Nanobody variants against an NADPH-dependent FMN reductase-like protein

The target was an NADPH-dependent FMN reductase-like domain-containing protein from Verrucomicrobiota.

Target sequence: MRLLTVCGSLRFRSSNAALLEAFRRVLPATVATEAFAGLGDLPHFNPDLDTEPLPAPVVLWRRAVERADALVISTPEYAHALPGSFKNALDWLVSGTEALSKPVAILHVARGTTWALDSLREVLKTMSARIVDAACVSLPLGSNQTDVETILARPELRMALLSSAESLAEALGQPLGKR

Starting nanobody, numbered sequentially along the chain: EVQLVESGGGLVQAGDSLRLSCTASGRTDGIRVTAWFRQAPGKEREFVSVIFLRSGRSDYADSVRGRFSISADSAKNTVYLQMNSLKPEDTAVYYCAVTSRIGVKSLITESVYDHWGQGTQVTVSS

Predicted complex (target, then binder):
Amino acid sequence: MRLLTVCGSLRFRSSNAALLEAFRRVLPATVATEAFAGLGDLPHFNPDLDTEPLPAPVVLWRRAVERADALVISTPEYAHALPGSFKNALDWLVSGTEALSKPVAILHVARGTTWALDSLREVLKTMSARIVDAACVSLPLGSNQTDVETILARPELRMALLSSAESLAEALGQPLGKR
Amino acid sequence: EVQLVESGGGLVQAGDSLRLSCTASGRTDGIRVTAWFRQAPGKEREFVSVIFLRSGRSDYADSVRGRFSISADSAKNTVYLQMNSLKPEDTAVYYCAVTSRIGVKSLITESVYDHWGQGTQVTVSS
């Protein structure tokens, strides 16, 4: 099983990135994980550029999505919407086939509103990705909570991440197995 | 419907070991998760341990981590809680609980579980 984690924040430290790393930490060592680091390198989506040869950063992005068995996404909410750079990355997937039927788990950082979460769900549906609802979680985590060990020390957060991982594996037909 | 029967409780001294069993009967094929909870006199029921039956993965409350071990024997529809280095603070009625759903709610929350056993008393004397 190979998972691609995608953080919608470009910030060096973010609670979304910490939550994704905490999720990685509850996985057995036999699960391959990749954190996509090229979000900020993508050109602005332009239909005129969506033809061969594709921009090199777009090729890397689509290949990372293609080789993953599932995506695990966590994104902040900027101005009641998805971050512009993350929405741009999603725009580059809409015309491709790499996300078609791709299982997706969303690790939502709950801070009172769901504008970005609702938008993300709609974008994923438009590209025919498979949102695995049983693996999606919504967790209370403050913007200053960027420490992975502190997240894992909170039993309610750790157990939610463990449940998310089990549900995602079940949806893939690939049980996690013991450590 | 599902019935759960706990066994293996008793009176022991501090430092002793005890093994609890939770045996499921009835329509057991849908069970995904088994957990142990405990309730000390005058206190709220608290999470102890959980096992995911398909993967065999487990987790523990911090108060018992390193001392307690949860395991499953699927052939017998039985989950075990091995309790080592028992302390007087471990004195409680121990309950097993199961759910057929792995969902968004944390498994430390009692309302996630569909069926509960009657409990077994564990008493640890100093």

All structures and binding outcomes here were computed, and none was measured.

We began with Phe52Val + Arg54Ser + Asp59Pro + Ile102Leu. In the binder's CDR2, Phe52 lay against target Leu162, Ser163 and Glu166, while Arg54 and Asp59 formed salt bridges with target Glu170 and Arg158. Ile102, in CDR3, touched target Ser163. By the model, this variant was less likely to bind than the start, which remained our reference. It had no reliable placement, perhaps because aromatic packing and charge pairing were removed together.

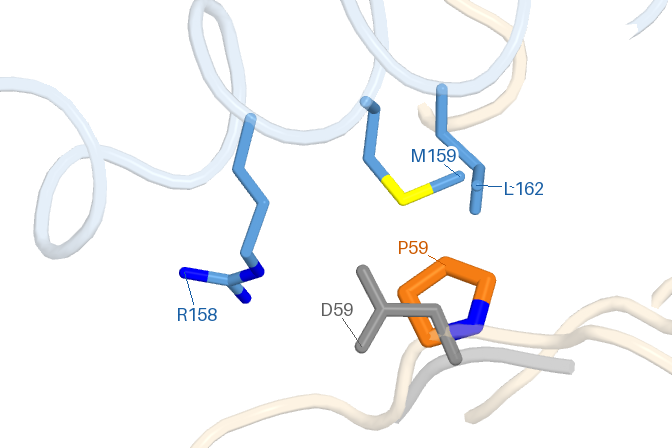
Asp59Pro overlaid on the earlier pose near target Arg158, Met159 and Leu162, with the old side chain gray, the new one orange and the target blue. Dashes in these pictures mark polar contacts in a single prediction; a bond that most other predictions lack is treated as absent in the text.

Ser55Gln lengthened a CDR2 residue that hydrogen-bonded to target Glu166. The model rated binding less likely and found no convincing pose. Glutamine can also donate hydrogen bonds, but its reach may have been too long here.

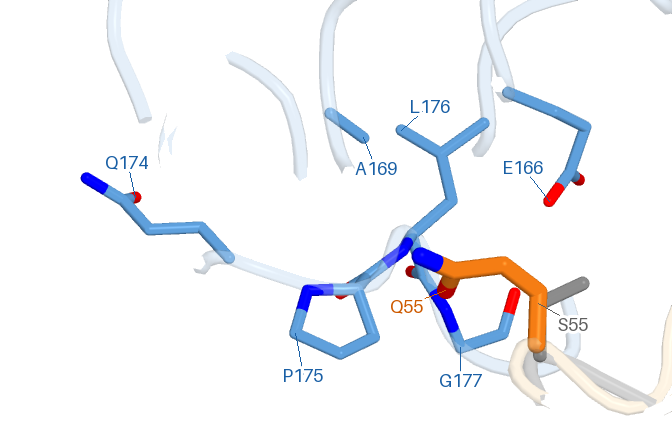
Ser55Gln overlaid on the earlier pose near target Glu166 and Leu176.

Next came Phe52Arg + Arg57Asn + Gly103Leu + Val104Met. Besides Phe52, this changed CDR2's Arg57, which hydrogen-bonded to the target's Val26 backbone and rested on its Leu176 and Gly177. Gly103 and Val104, in CDR3, only grazed the target. Predicted binding became less likely. With no dependable pose, no single replacement could be blamed.

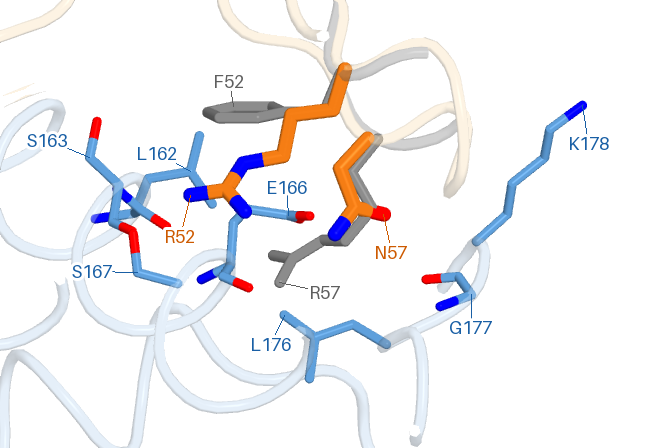
Phe52Arg and Arg57Asn overlaid on the earlier pose near target Leu162, Glu166 and Gly177.

Arg54Asp reversed the binder's charge at the salt bridge with target Glu170. This variant was less likely to bind, by the model. Its placement was uncertain, but repulsion between neighboring carboxylates was a plausible cause.

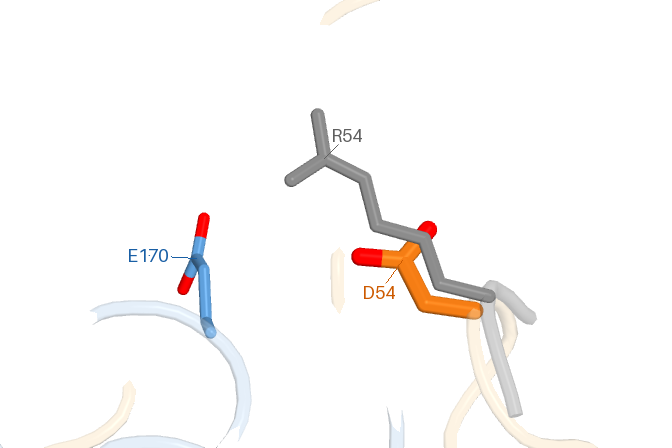
Arg54Asp beside target Glu170.

Arg57Asn + Lys105Arg changed the arginine resting on target Leu176 and Gly177, along with a CDR3 lysine that had no lasting contact. The model found the pair far more likely to bind, and it became the reference. Asn57 hydrogen-bonded to target Glu166 and the backbone of Gly177 and Arg179, and packed against the target's Lys178 and Arg179. Arg105 merely brushed the target. A short, neutral amide probably suited this basic tail better than arginine, though neither replacement was tested alone.

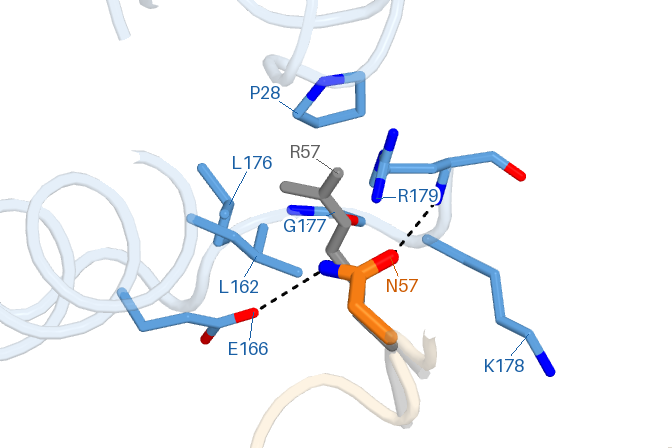
Arg57Asn among target Glu166, Gly177, Lys178 and Arg179.

In Asp59Gly + Gly103Arg, the aspartate had paired with target Arg158 and touched Met159, and the glycine had skimmed target Ala134, Ser163 and Ser167. Binding was predicted to be far less likely. No clear pose emerged; the missing salt bridge, crowding by arginine, or both could have been responsible.

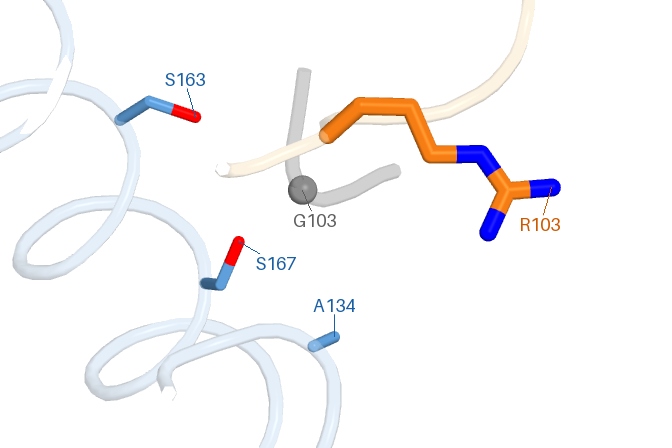
Gly103Arg near target Ala134, Ser163 and Ser167.

Ile102Leu altered a CDR3 side chain that now lay against target Ala134 and Ser167. The modelled likelihood of binding was essentially unchanged, so the reference stayed. Leucine touched target Glu166 and Ser167, apparently an even trade.

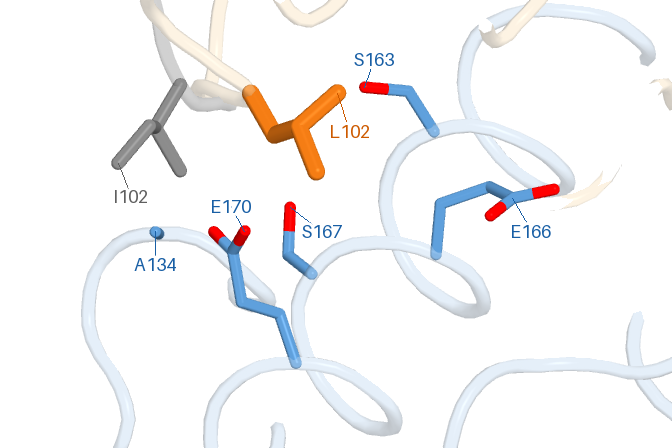
Ile102Leu near target Ala134, Glu166 and Ser167.

Ile108Ser made a CDR3 residue small and polar where it had packed against Glu156 and Met159 on a target helix. The model judged this variant less likely to bind. Serine kept only the methionine contact, and binder Ser55 lost touch with target Leu176. The helix seemed to favor more nonpolar surface.

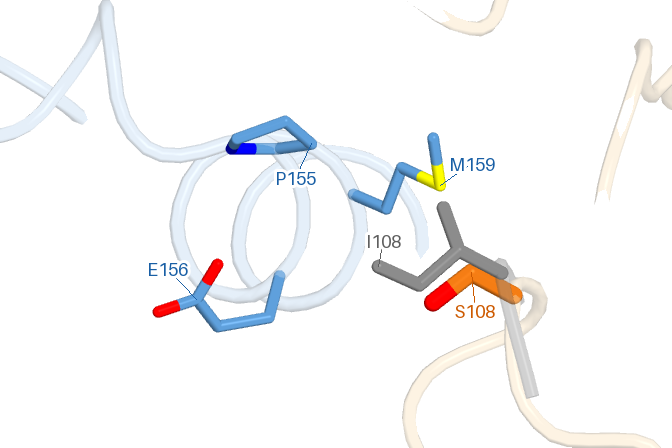
Ile108Ser facing target Pro155, Glu156 and Met159.

Gly56Ile added a branched side chain in CDR2, where glycine had just reached target Lys178. By the model, binding became far less likely. Isoleucine made the same faint contact, and binder Ser55 left target Leu176, which hardly explained so large a drop. The loop may have needed a backbone shape that favors glycine.

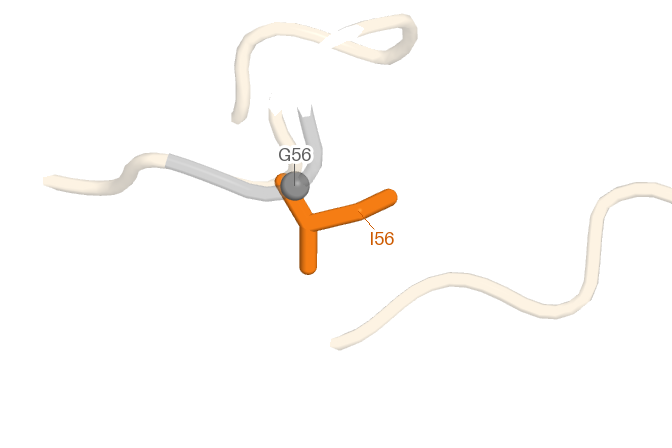
Gly56Ile, with no target residue near enough to be drawn.

Ser106Asn changed a CDR3 residue with no consistent partner in the reference. It was more likely to bind, according to the model, and was carried forward. Asparagine only grazed target Glu156, but neighboring binder Arg105 gained a hydrogen bond to the target's Cys136 backbone and packing against its Val137. Although binder Ser55 again left target Leu176, a better-seated CDR3 may have produced the gain.

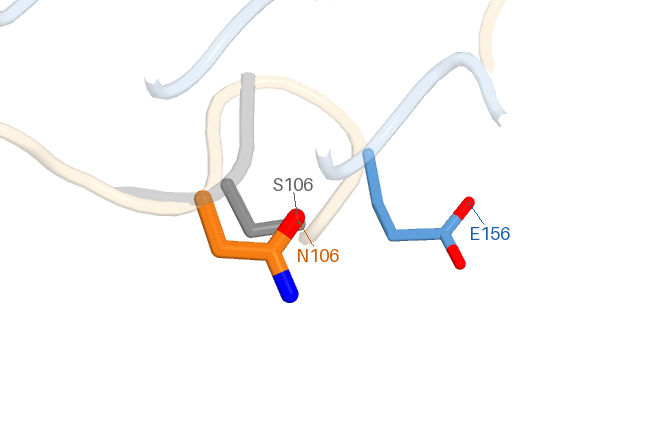
Ser106Asn beside target Glu156.

Ser55Arg + Leu107Tyr enlarged both the serine bonded to target Glu166 and a CDR3 leucine lightly touching target Met159 and Ser163. The prediction made this variant far less likely to bind. It lacked a trustworthy pose. Arginine could in principle pair with glutamate, but either bulky replacement may have been short of room.

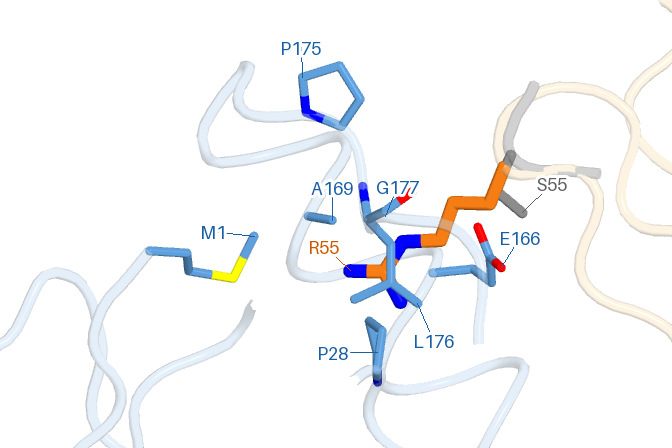
Ser55Arg overlaid on the earlier pose near target Glu166, Pro175 and Leu176.

Ile108Met returned to the binder residue lying on target Glu156 and Met159. Modelled binding became more likely, giving a new reference. Methionine kept those partners and also reached target Pro155. Taken with the serine result, this suggested that a long, flexible, nonpolar side chain covered the helix well.

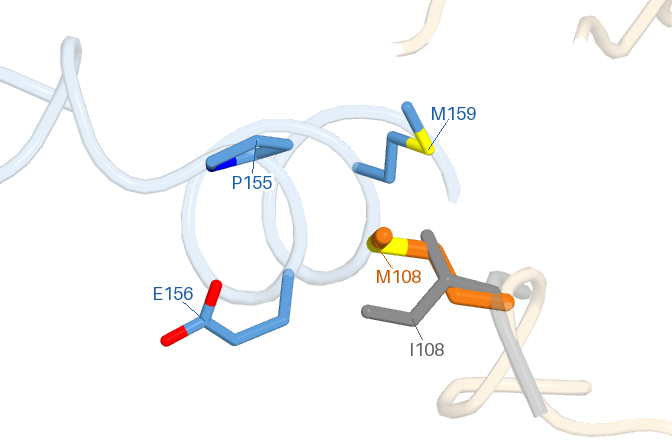
Ile108Met against target Pro155, Glu156 and Met159.

Asp29Ser + Ile102Leu changed a CDR1 aspartate without a regular contact and an isoleucine now only skirting target Ala134 and Glu170. The model saw binding as about equally likely, and neither replacement was kept. Ser29 found no partner, while Leu102 packed against target Glu170 to no evident benefit.

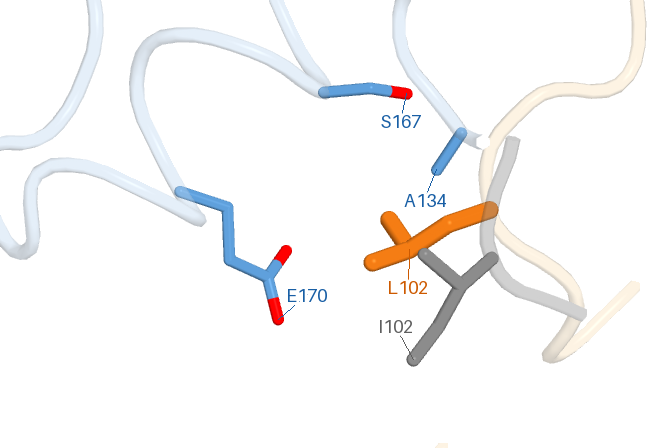
Ile102Leu near target Ala134, Ser167 and Glu170.

Gly103Ser put a small side chain where the binder's CDR3 skimmed target Ala134, Ser163 and Ser167. This variant was far less likely to bind, by the model. Yet serine packed against target Ala134, and binder Ile102 gained contacts with target Glu166 and Ser167. The contacts did not explain the loss; glycine's compactness or backbone freedom may have mattered more.

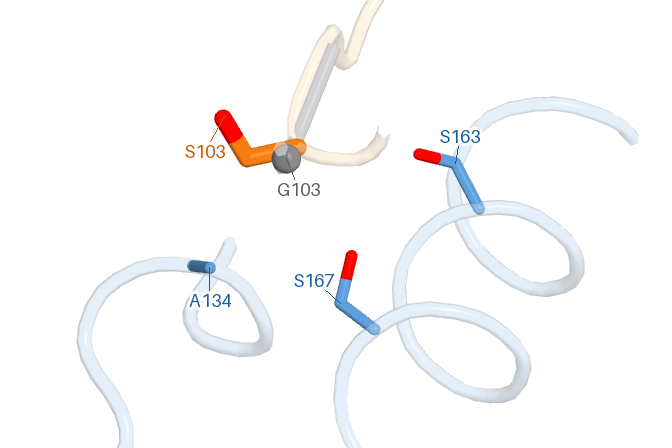
Gly103Ser among target Ala134, Ser163 and Ser167.

We then came to Arg32Ser + Ser55Val + Asp59Val + Gly103Arg. Arg32, in CDR1, had formed a salt bridge with target Glu170, Ser55 had bonded to target Glu166, Asp59 had paired with target Arg158, and Gly103 had lain near target Ala134. The computed chance of binding fell sharply. The pose shifted: binder Arg54 paired with target Glu166, and binder Asn57 lost its hydrogen bonds to target Glu166 and Gly177. Both replaced charges lost their salt bridges, which the valines' packing apparently could not offset, though individual effects were inseparable.

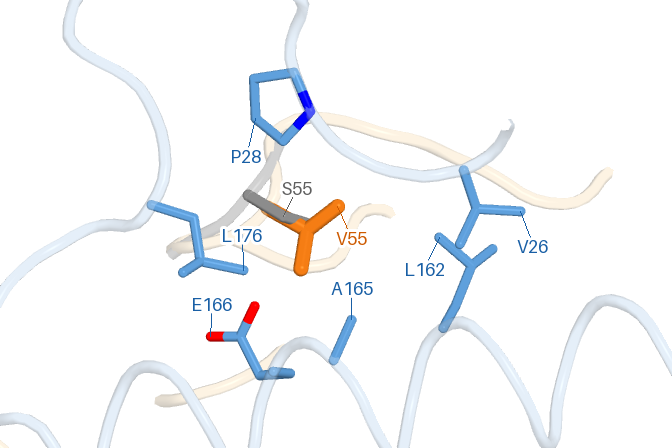
Ser55Val near target Ala165 and Glu166, with the earlier binder overlaid on the new pose.

Asn57Ser + Met108Thr shortened the asparagine linking target Glu166 to the target's tail and the methionine covering target Pro155, Glu156 and Met159. The model considered binding far less likely. No pose was well supported, possibly because the shorter side chains could no longer span their partners.

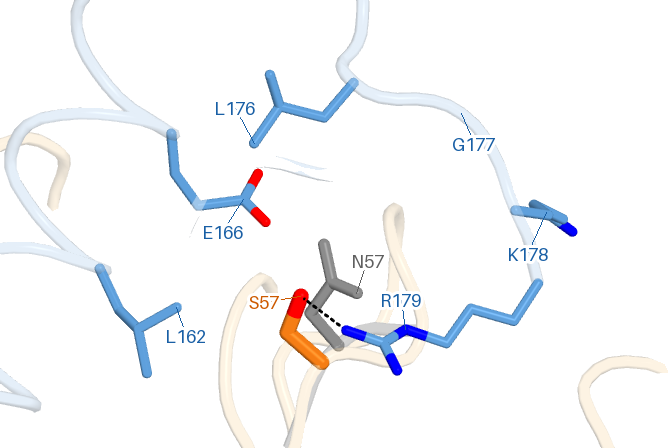
Asn57Ser near target Glu166, Gly177, Lys178 and Arg179.

Val33Ile + Arg54Val + Ile102Leu + Arg105Gln touched all three binding loops. Val33 had no steady partner, Arg54 paired with target Glu170, and Ile102 grazed target Ala134 and Glu170. Arg105 bonded to the target backbone at Asp133 and Cys136 and rested on its Val137. The combination was more likely to bind, by the model, and became the reference. Ile33 still made no lasting contact, Val54 packed against target Pro175, and Leu102 against target Glu170. Gln105 lay along a target strand, touching Val137 and Leu139 and hydrogen-bonding to the Ser138 backbone. These contacts may have helped, but the credit could not be divided. The Arg54 salt bridge was evidently dispensable here, so aspartate's earlier showing more plausibly reflected its negative charge.

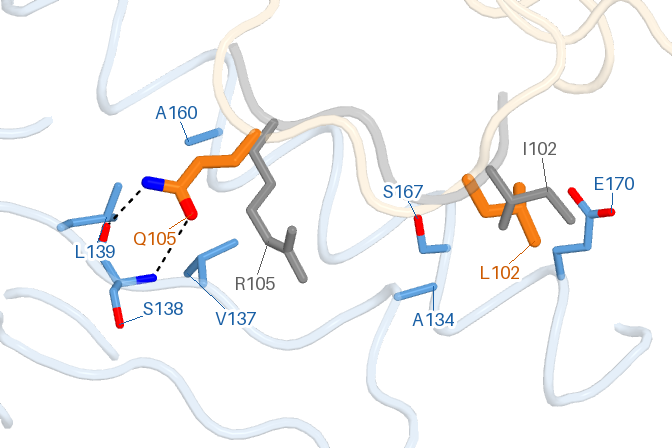
Arg105Gln and Ile102Leu near target Val137, Ser138, Leu139 and Glu170.

Asp59Ala + Leu107Phe changed the binder's partner for target Arg158 and a leucine now packed against target Met159. Binding was far less likely in the model, so the reference stood. There was no credible pose. The lost charge pair or an oversized ring could each have been the cause.

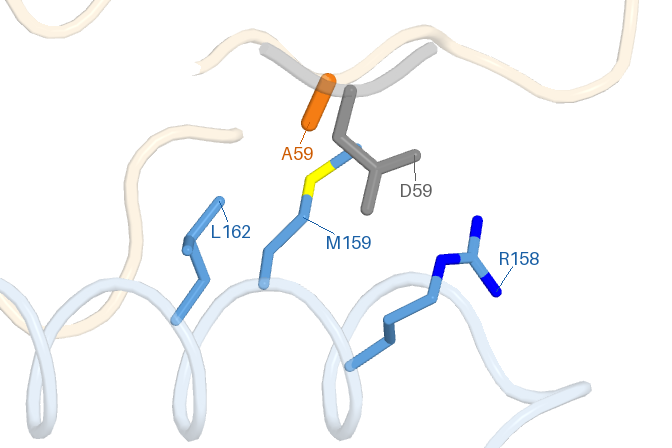
Asp59Ala near target Arg158, Met159 and Leu162.

The best design overall carried Val33Ile + Arg54Val + Arg57Asn + Ile102Leu + Lys105Gln + Ser106Asn + Ile108Met. It had a confidently predicted interface and was, by the model, far more likely to bind than the start.

Final sequence: EVQLVESGGGLVQAGDSLRLSCTASGRTDGIRITAWFRQAPGKEREFVSVIFLVSGNSDYADSVRGRFSISADSAKNTVYLQMNSLKPEDTAVYYCAVTSRLGVQNLMTESVYDHWGQGTQVTVSS

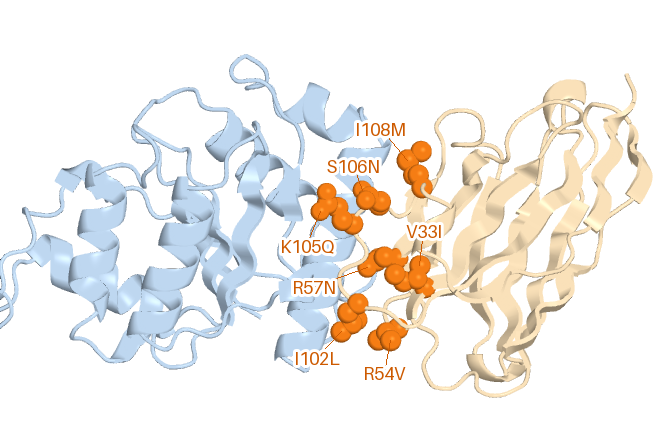
The final complex, with the target pale blue, the binder pale orange and side chains differing from the start as orange spheres.

The predictions favored a binder that covered the target's helical face from Pro155 to Glu170. Nonpolar binder residues supplied the packing: Phe52 over target Leu162, Ser163 and Glu166, and Phe47, Leu107 and the long Met108 around target Met159. Charged binder residues flanked them, Arg32 meeting target Glu170 and Asp59 meeting target Arg158. Every variant replacing Asp59 was predicted less likely to bind, although each carried other replacements too.

Compact polar side chains, binder Ser55 and Asn57, suited target Glu166, with the asparagine also holding the backbone of the target's tail. Binder Gln105 reached the target strand at Val137 to Leu139, and the adjacent Asn106 seemed to help indirectly. Binder position 102 accepted isoleucine or leucine. The predictions favored keeping binder Gly56 and Gly103, and avoiding an acid at 54, a longer side chain at 55 and a small polar one at 108. Aromatic rings at binder position 107 also fared poorly, though only in combinations.